Nanobody design against a transposase

A tryptophan near the N-terminus of the target, a transposase, offers a broad aromatic surface to the CDR2 loop of the starting nanobody. CDR1 and CDR3 lie along neighbouring helices, and the framework meets the target's C-terminal tail. All structures and binding effects described here are computed, not measured.

Target sequence: MTNQWTNREILRSYFMGMIDLQIEYMDEYPDSNNQYRRDNEPFIREIKRVLDEFSLQLTPELKDMYKLKYREKRAFGEFYNVVAPTSYIVALNNELNTIVSKIERPQPRLYA

Starting nanobody: EVQLVESGGGLVQAGGSLRLSCVASGINASLLFAAWYRQPPGNERDWVATIILARTDYADSVKGRFTVSRDNAKNTLYLQMNSLEPEDTATYYCWDQIRDIWGQGTLVTVSS

Predicted structure:
């Protein structure tokens, strides 16, 4: 078992809206002496920054595609040549995976 | 303030199943960085499972038997415990890692 976040876990967290919810809490309560928050807050904010920037190129239909993919476990093949040309969707997915692969993961630790 | 309340504990025979709940109440009570711990009688608290955003992780002793999940609409964590063994006997606690708060616990007793 790797102790690192996978790309799929990051993308699901983002498209399910969990990143935005966590940032809302952290912005409301900016001070914490909690080591778990210190370890994870930069990671969470980087996810938002990177994926919000990526999302600027998406049409509403492409945003809905990613939400359906990650929230409802739909297959990308359902959207080929419906939402956009297949080659365009494949290129977006490759770019997305490249971008997410570069996000630094927090060090795993046992919290108690 | 956010408060956590566990429920669903009880007496069960070995081989049985239980589902524990942890309900968070309060403003911004989303349980996005959460964990289940258990304290066997006379022992230290042991980590059971973690659910952070879309990622889940389990202690080796419960892997394949226990499943953690979250219902964001209800601000509730669940711990589904299958194939219970006498060594699973413990008080089970949920922990909000970012807020650093614990529930009061729910007792699970597994008889042979």
């Amino acid at each position: 078992m790797t102790n690192q976040w996978t790309n799929r876990e990051i993308l699901r967290s983002y498209f399910m809206g969990m990143i935005d919810l966590q940032i809302e809490y952290m912005d409301e309560y900016p001070d914490s002496n909690n080591q778990y928050r210190r370890d994870n807050e930069p990671f969470i904010r980087e996810i938002k920054r990177v994926l919000d920037e990526f999302s600027l190129q998406l049409t509403p239909e492409l945003k809905d595609m990613y939400k359906l993919k990650y929230r409802e476990k739909r297959a990308f093949g359902e959207f080929y040549n419906v939402v956009a040309p297949t080659s365009y969707i494949v290129a977006l997915n490759n770019e997305l995976n490249t971008i997410v692969s570069k996000i630094e993961r927090p060090q795993p630790r046992l919290y108690a | 303030e956010v408060q956590l309340v566990e429920s669903g504990g009880g007496l069960v025979q070995a081989g049985g199943s239980l589902r524990l709940s942890c309900v968070a109440s309060g403003i911004n009570a989303s349980l996005l960085f959460a964990a289940w711990y258990r304290q066997p009688p006379g022992n230290e608290r042991d980590w059971v499972a973690t659910i952070i955003l879309a990622r889940t992780d389990y202690a080796d002793s419960v892997k394949g038997r226990f499943t953690v999940s979250r219902d964001n609409a209800k601000n509730t964590l669940y711990l589904q415990m299958n194939s219970l063994e006498p060594e699973d006997t413990a008080t089970y606690y949920c922990w909000d890692q970012i807020r650093d708060i614990w529930g009061q616990g729910t007792l699970v007793t597994v008889s042979s």

Numbering is sequential along each chain, not by an antibody scheme. Mutated residues are always the binder's, and those they touch are the target's. Each variant is built on and compared with the template, the best design so far.

1. Three CDR3 mutations come together: glutamine 97 to threonine, isoleucine 98 to asparagine and arginine 99 to tyrosine. The original residues rest against target Tyr25, Tyr36 and Arg37, and the first two hydrogen-bond to Asn34 through the backbone. If the binder takes on all three, its engagement will likely be impaired. No reliable pose emerges, and no single mutation can be blamed.

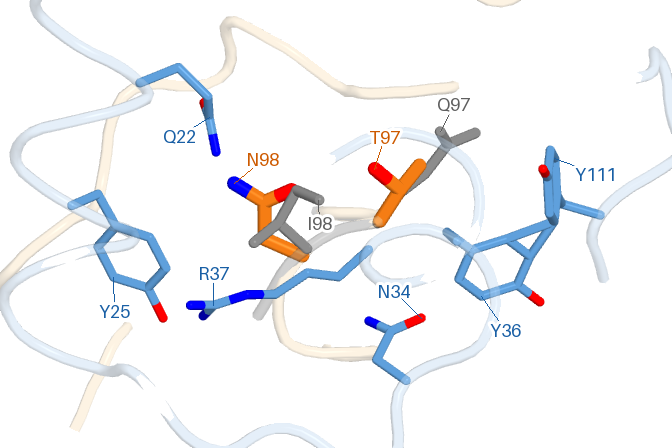
Gln97 to Thr and Ile98 to Asn, overlaid on the template pose near Tyr25, Asn34 and Tyr36, with old side chains gray, new ones orange and target residues blue. Here and below, any dashes link polar atoms that lie close in one sampled model; the text counts only contacts that most of the models share.

2. Arginine 99, which leans on target Tyr25, changes to tyrosine alone. The model estimates that this diminishes binding, and it cannot place the binder with confidence. A rigid ring may fit beside Tyr25 less readily than arginine's flexible chain.

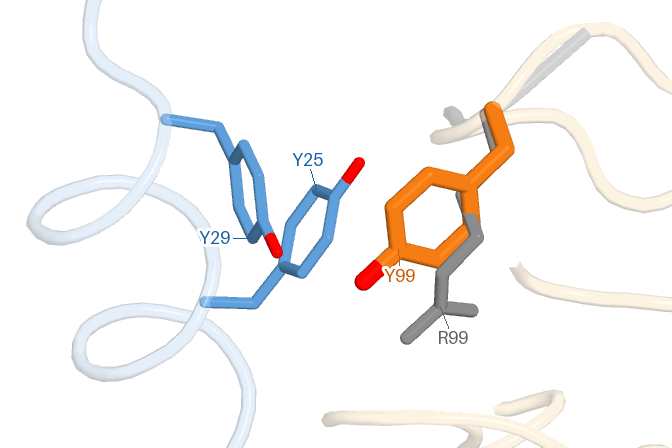
Arg99 to Tyr, overlaid on the template pose near Tyr25 and Tyr29.

3. This variant takes leucine 32 to proline, arginine 99 to lysine and aspartate 100 to lysine. Leu32 in CDR1 sits against target Met18, Leu21 and Gln22, while Arg99 meets Tyr25 and Asp100 grazes Asn34. In the prediction, the set hurts binding and leaves the pose uncertain. Proline could distort CDR1, but the charge reversal at 100 may also contribute.

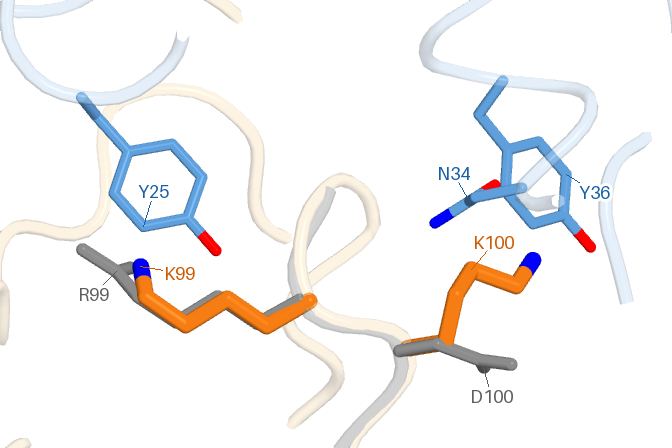
Asp100 to Lys and Arg99 to Lys, overlaid on the template pose near Tyr25, Asn34 and Tyr36.

4. The mutation is alanine 54 to arginine, in CDR2. The alanine nestles against target Arg12 and Ser13, with a backbone hydrogen bond to the latter. The model's output is impaired binding, with no settled pose. A long cationic side chain probably finds little room here and may be repelled by Arg12.

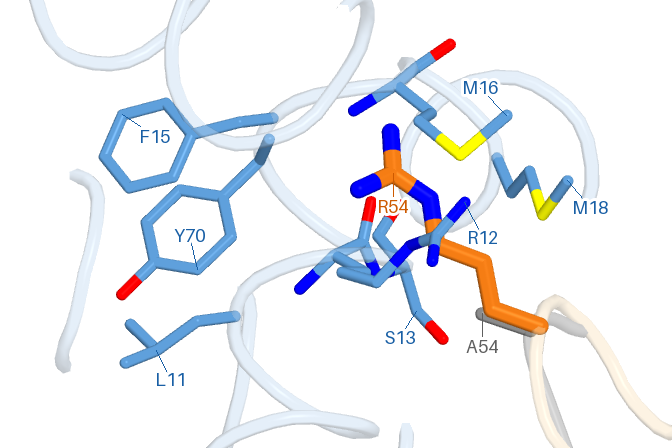
Ala54 to Arg, overlaid on the template pose near Arg12, Ser13 and Met18.

5. Asparagine 28 to glycine joins leucine 53 to phenylalanine and arginine 55 to lysine. Asn28 hydrogen-bonds to target Glu28, Leu53 lies against Trp5, Ser13 and Met18, and Arg55 touches Trp5, Glu9 and the Gln4 backbone. The combination is predicted to hinder binding. Without a dependable pose, crowding by phenylalanine and lost hydrogen bonds are only possible explanations.

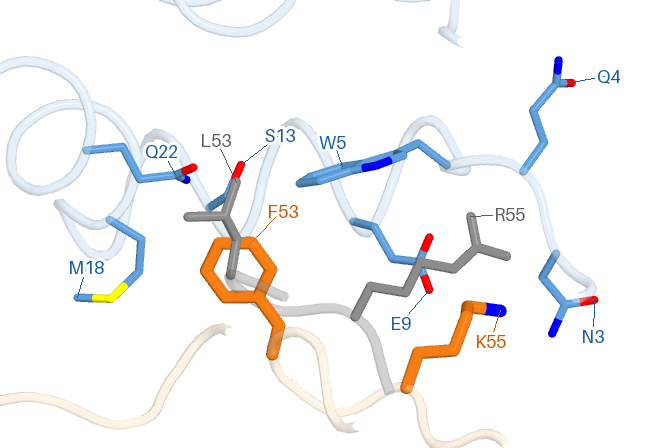
Leu53 to Phe and Arg55 to Lys, near Trp5, Glu9 and Met18.

6. In CDR1, serine 30 changes to glycine. The serine has no lasting contact with the target. Modelled in complex, the variant appears a much stronger binder, and it becomes the template. Gly30 only brushes target Tyr25, but binder Asn28 and Leu32 now pack against that ring in place of Ile98 and Arg99. Binder Val2 reaches Tyr29, while Asn28 loses its bond to Glu28. Glycine's small size and backbone freedom probably let the loop settle differently against the helix.

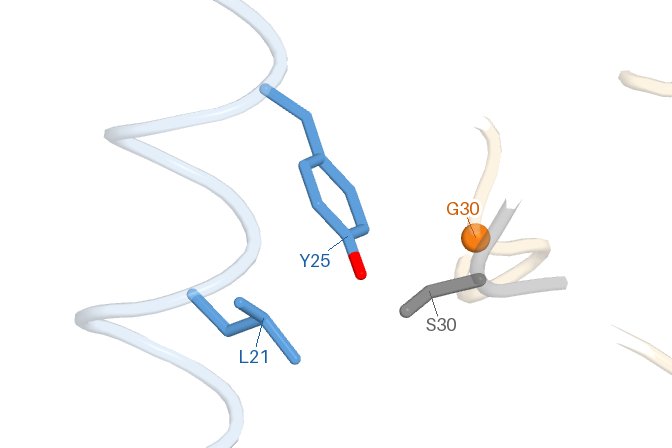
Ser30 to Gly, near Leu21 and Tyr25.

7. The mutations are isoleucine 27 to leucine, glycine 30 to leucine and arginine 99 to lysine. Ile27 makes a backbone hydrogen bond to target Tyr29, Gly30 skims Tyr25, and Arg99 now rests on Tyr29. With these changes, engagement will likely be severely impaired. No trustworthy pose is found. A bulky residue at 30 may undo the CDR1 fit, though it is not tested alone.

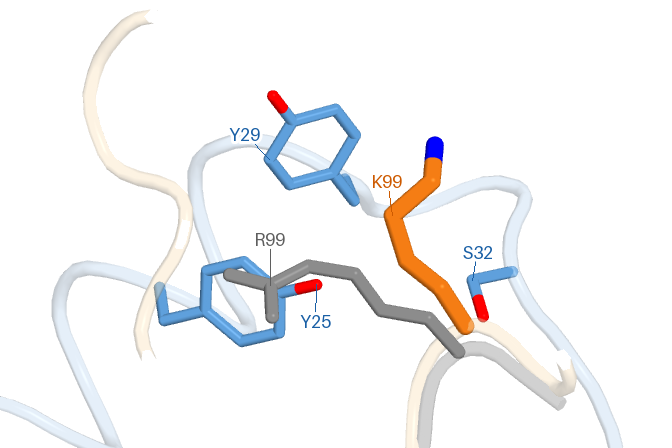
Arg99 to Lys, near Tyr25, Tyr29 and Ser32.

8. This variant combines leucine 53 to asparagine, arginine 55 to aspartate and isoleucine 98 to tryptophan. Leu53 and Arg55 both cover target Trp5, and Arg55 forms a salt bridge with Glu9. Ile98 touches Arg37 and bonds through its backbone to Ser32 and Asn34. The model estimates greatly diminished binding and leaves the complex unresolved. Plausibly, aspartate repels Glu9 while asparagine weakens hydrophobic packing.

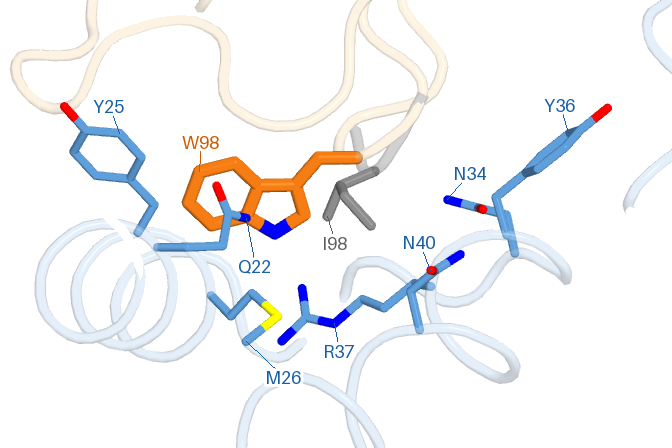
Ile98 to Trp, overlaid on the template pose near Tyr25, Tyr36 and Arg37.

9. Here the changes are asparagine 28 to aspartate, alanine 54 to arginine and isoleucine 98 to glutamate. The old residues touch target Tyr25, the Arg12 and Ser13 pair, and Arg37, respectively. The set badly hurts predicted binding, and no clear pose forms. Arg54 is already unfavorable alone on the earlier template, so the effect of the two acids remains unknown.

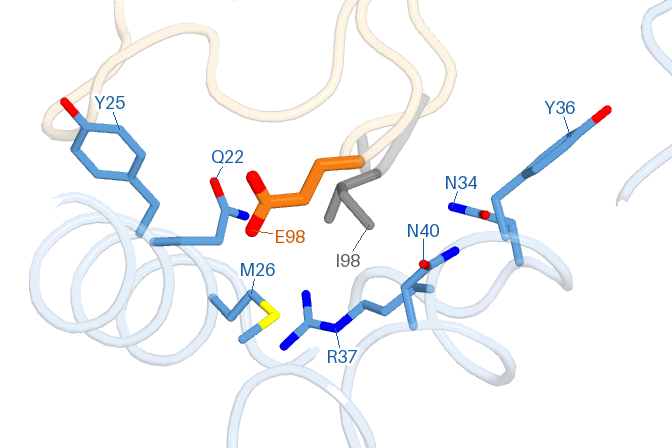
Ile98 to Glu, overlaid on the template pose near Met26, Tyr36 and Arg37.

10. Isoleucine 52, a CDR2 residue lying against target Trp5, changes to glutamate. The model returns strongly impaired binding and no credible placement. In this template, the carboxylate may lack a polar partner to make up for the lost hydrophobic contact.

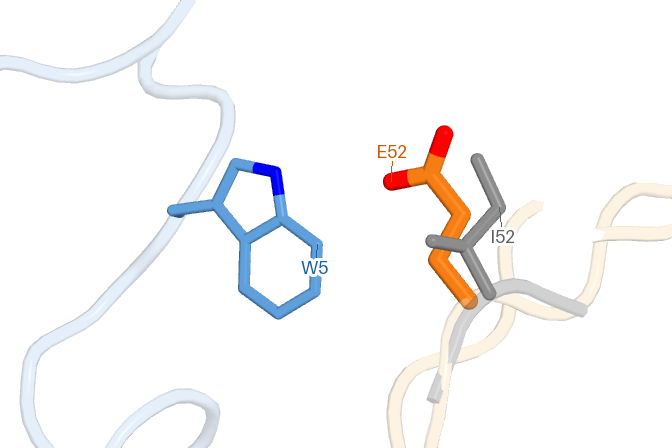
Ile52 to Glu, overlaid on the template pose beside Trp5.

11. Leucine 53 to glycine comes with arginine 55 to lysine and glutamine 97 to histidine. Leu53 spans target Trp5, Ser13, Met18 and Gln22, Arg55 pairs with Glu9, and Gln97 lightly touches Asn34 and Tyr36. Together they are expected to hinder binding greatly. The pose is undetermined, but removing the leucine side chain could leave a gap between Trp5 and Met18.

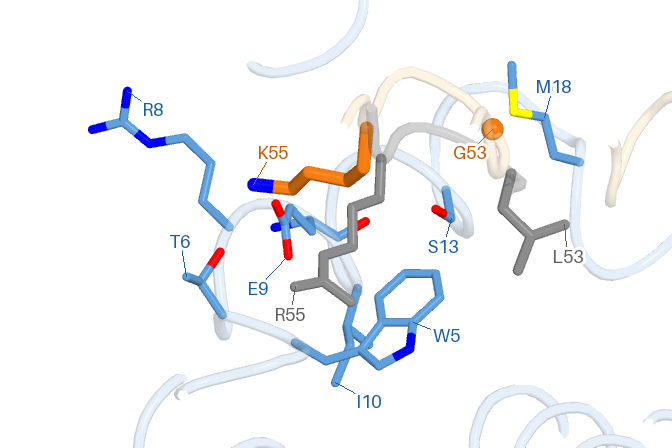
Arg55 to Lys and Leu53 to Gly, overlaid on the template pose near Trp5, Glu9 and Met18.

12. The variant carries glycine 30 to lysine, phenylalanine 33 to arginine and isoleucine 52 to proline. Gly30 is beside target Tyr25, Phe33 presses on Gln22, Asn40 and Ile44, and Ile52 meets Trp5. As modelled, this seems a far weaker binder, without a convincing pose. Added charge in CDR1 or a proline-strained backbone could each be responsible.

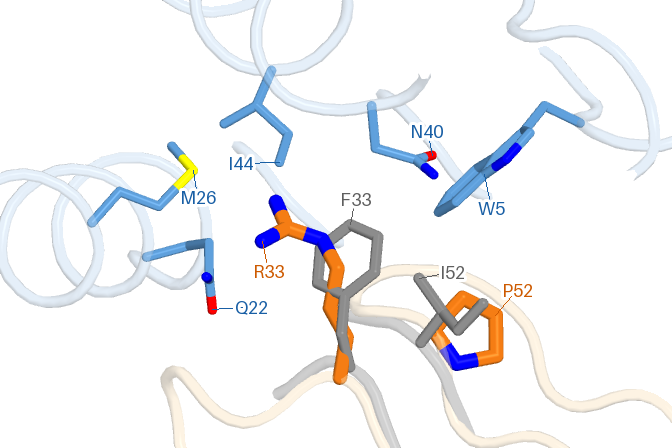
Phe33 to Arg and Ile52 to Pro, overlaid on the template pose near Trp5, Gln22 and Ile44.

13. Three conservative mutations are made: glycine 30 to alanine, leucine 32 to valine and isoleucine 98 to valine. Gly30 borders target Tyr25, Leu32 contacts Leu21, Gln22 and Tyr25, and Ile98 contacts Arg37. If the binder takes these on, engagement will likely fall sharply. The model finds no firm pose. The valines may be too short, or position 30 may not accept even a methyl group.

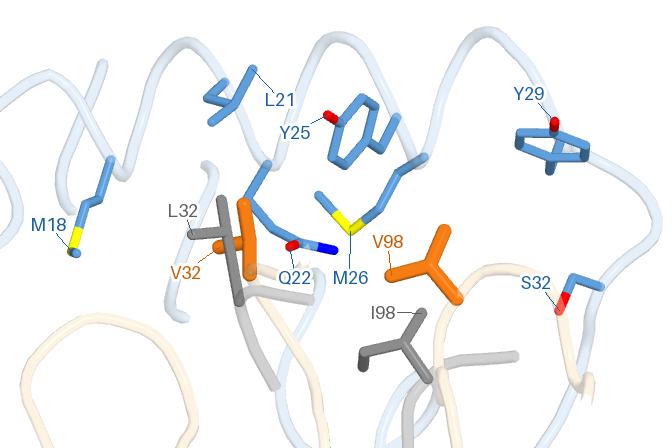
Ile98 to Val and Leu32 to Val, near Leu21, Gln22 and Tyr25.

14. Asparagine 28 to arginine accompanies isoleucine 52 to valine and arginine 55 to asparagine. Asn28 rests on target Tyr25, and the other two flank Trp5, with Arg55 also bridging to Glu9. The model estimates much diminished binding and gives no usable pose. Asparagine cannot keep the salt bridge, which may be part of the cause.

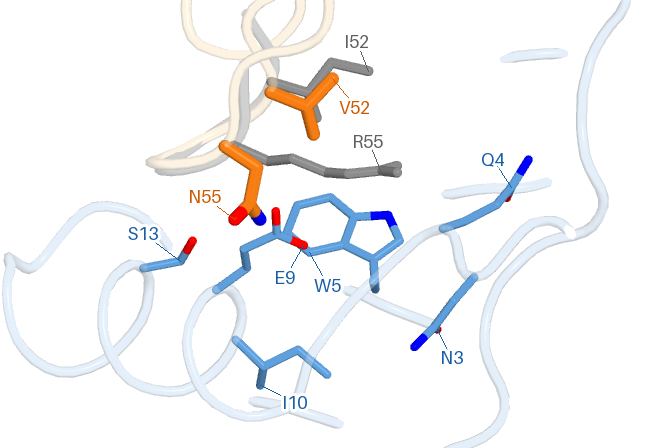
Arg55 to Asn and Ile52 to Val, overlaid on the template pose near Trp5 and Glu9.

15. The single mutation is alanine 54 to serine, where the methyl group meets target Arg12 and Ser13. In the computed evaluation it hurts binding markedly, and the binder's position is uncertain. No contacts explain so large an effect, though a hydroxyl can be costly unless its surroundings line it up with a partner.

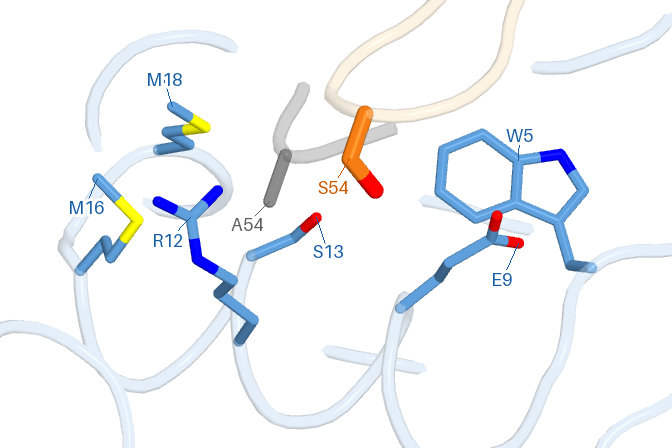
Ala54 to Ser, near Glu9, Arg12 and Ser13.

16. Aspartate 57 in CDR2, which has no persistent target contact in this template, changes to tyrosine. The model's output is heavily impaired binding with an ill-defined pose. The contacts offer no explanation.

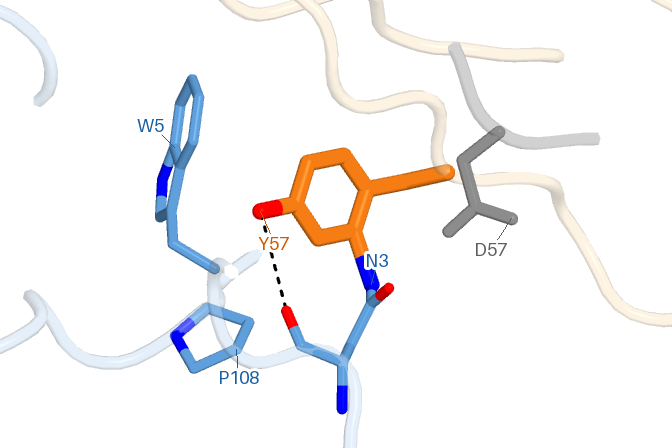
Asp57 to Tyr, near Asn3, Trp5 and Pro108.

17. Alanine 54, with its packing against target Arg12 and Ser13 and its backbone bond to Ser13, changes to valine. This is predicted to hinder binding severely. Val54 additionally touches Glu9 and Met18, but the backbone bond disappears. Binder Asn28 and Leu32 leave Tyr25 to the CDR3 residues Asp96, Ile98 and Arg99, and Val2 leaves Tyr29. The branched side chain seemingly shifts the binder, undoing the CDR1 packing that comes with Gly30.

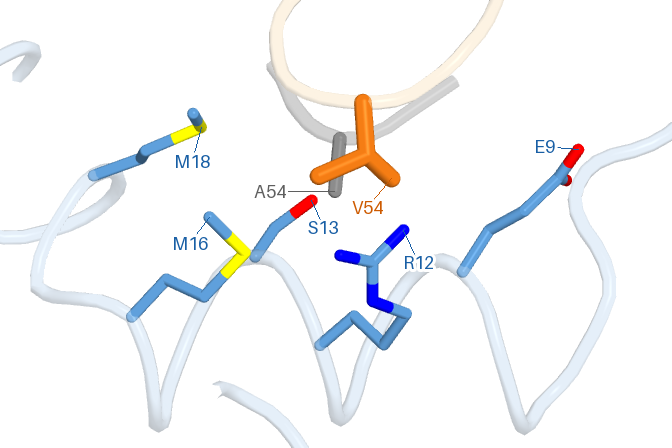
Ala54 to Val, near Glu9, Arg12, Ser13 and Met18.

18. Phenylalanine 33 to threonine is combined with isoleucine 52 to glutamate and alanine 54 to serine. Phe33 contacts target Gln22, Asn40 and Ile44, Ile52 contacts Trp5, and Ala54 contacts Arg12 and Ser13. In the modelled complex this appears a far stronger binder, and it becomes the template. Thr33 hydrogen-bonds to Gln22 and touches Tyr36. Glu52 packs against Met1, Trp5 and Tyr36, hydrogen-bonding to the last, and Ser54 adds bonds to Ser13 and the Glu9 backbone. Binder Asn28 regains Glu28, while Ile98 loses its bond to Asn34. Glu52 and Ser54 each do poorly alone, so the gain seems to depend on context. The smaller residue at 33 may let Tyr36 approach Glu52, but no variant isolates it.

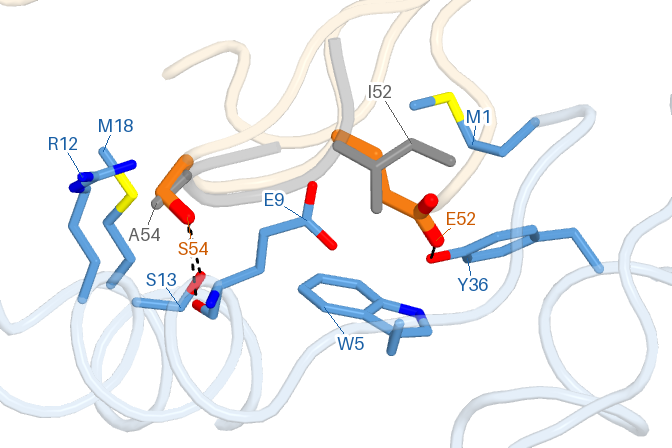
Ala54 to Ser and Ile52 to Glu, near Trp5, Glu9, Ser13 and Tyr36.

19. In CDR3, aspartate 100, which rests against target Asn34, changes to serine. With this mutation, engagement will likely be greatly impaired, and no pose is well supported. The lost contact alone hardly explains this, so the aspartate may also help shape the loop.

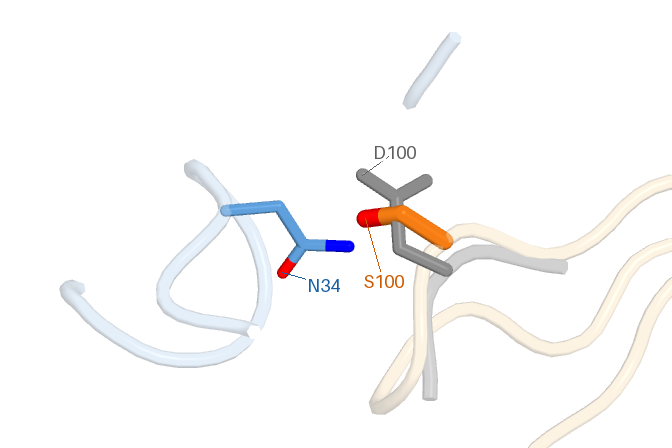
Asp100 to Ser, overlaid on the template pose beside Asn34.

The best design overall is variant 18, which carries Gly30, Thr33, Glu52 and Ser54. Its interface is confidently modelled, and its predicted binding far exceeds that of the start.

Final nanobody: EVQLVESGGGLVQAGGSLRLSCVASGINAGLLTAAWYRQPPGNERDWVATIELSRTDYADSVKGRFTVSRDNAKNTLYLQMNSLEPEDTATYYCWDQIRDIWGQGTLVTVSS

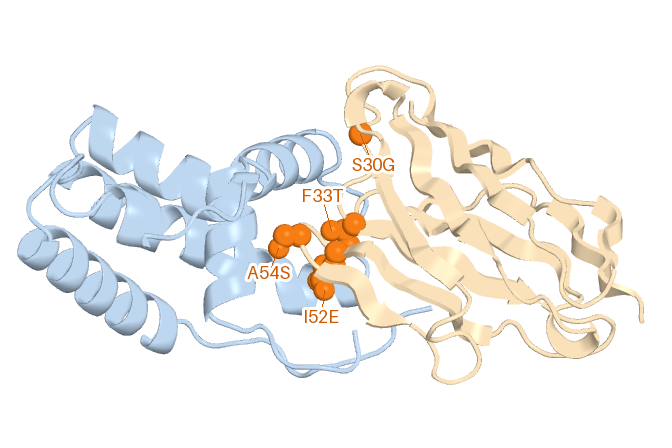
The whole final complex, with the target pale blue, the binder pale orange and side chains that differ from the start as orange spheres.

Against this target, the predictions favor a CDR2 that wraps Trp5, with a hydrophobic leucine at 53 reaching Met18 and an arginine at 55 pairing with Glu9. They favor glycine at 30, so that binder Asn28 and Leu32 can meet target Tyr25, and the polar residues Thr33, Glu52 and Ser54 as a set, bonding to target Gln22, Tyr36 and Ser13. The preferred CDR3 keeps Ile98 and Arg99 against the Tyr25 helix and Asp100 beside Asn34, while binder Tyr37 and Trp95 hold the target's tail. Support for keeping positions 28, 32, 53, 55 and 98 comes only from contacts and combined mutations.

The predictions disfavor arginine or valine at 54, tyrosine at 57 or 99, serine at 100, and Glu52 or Ser54 introduced alone. Polar side chains appear to suit this site when their neighbours bring them within reach of hydrogen-bond partners.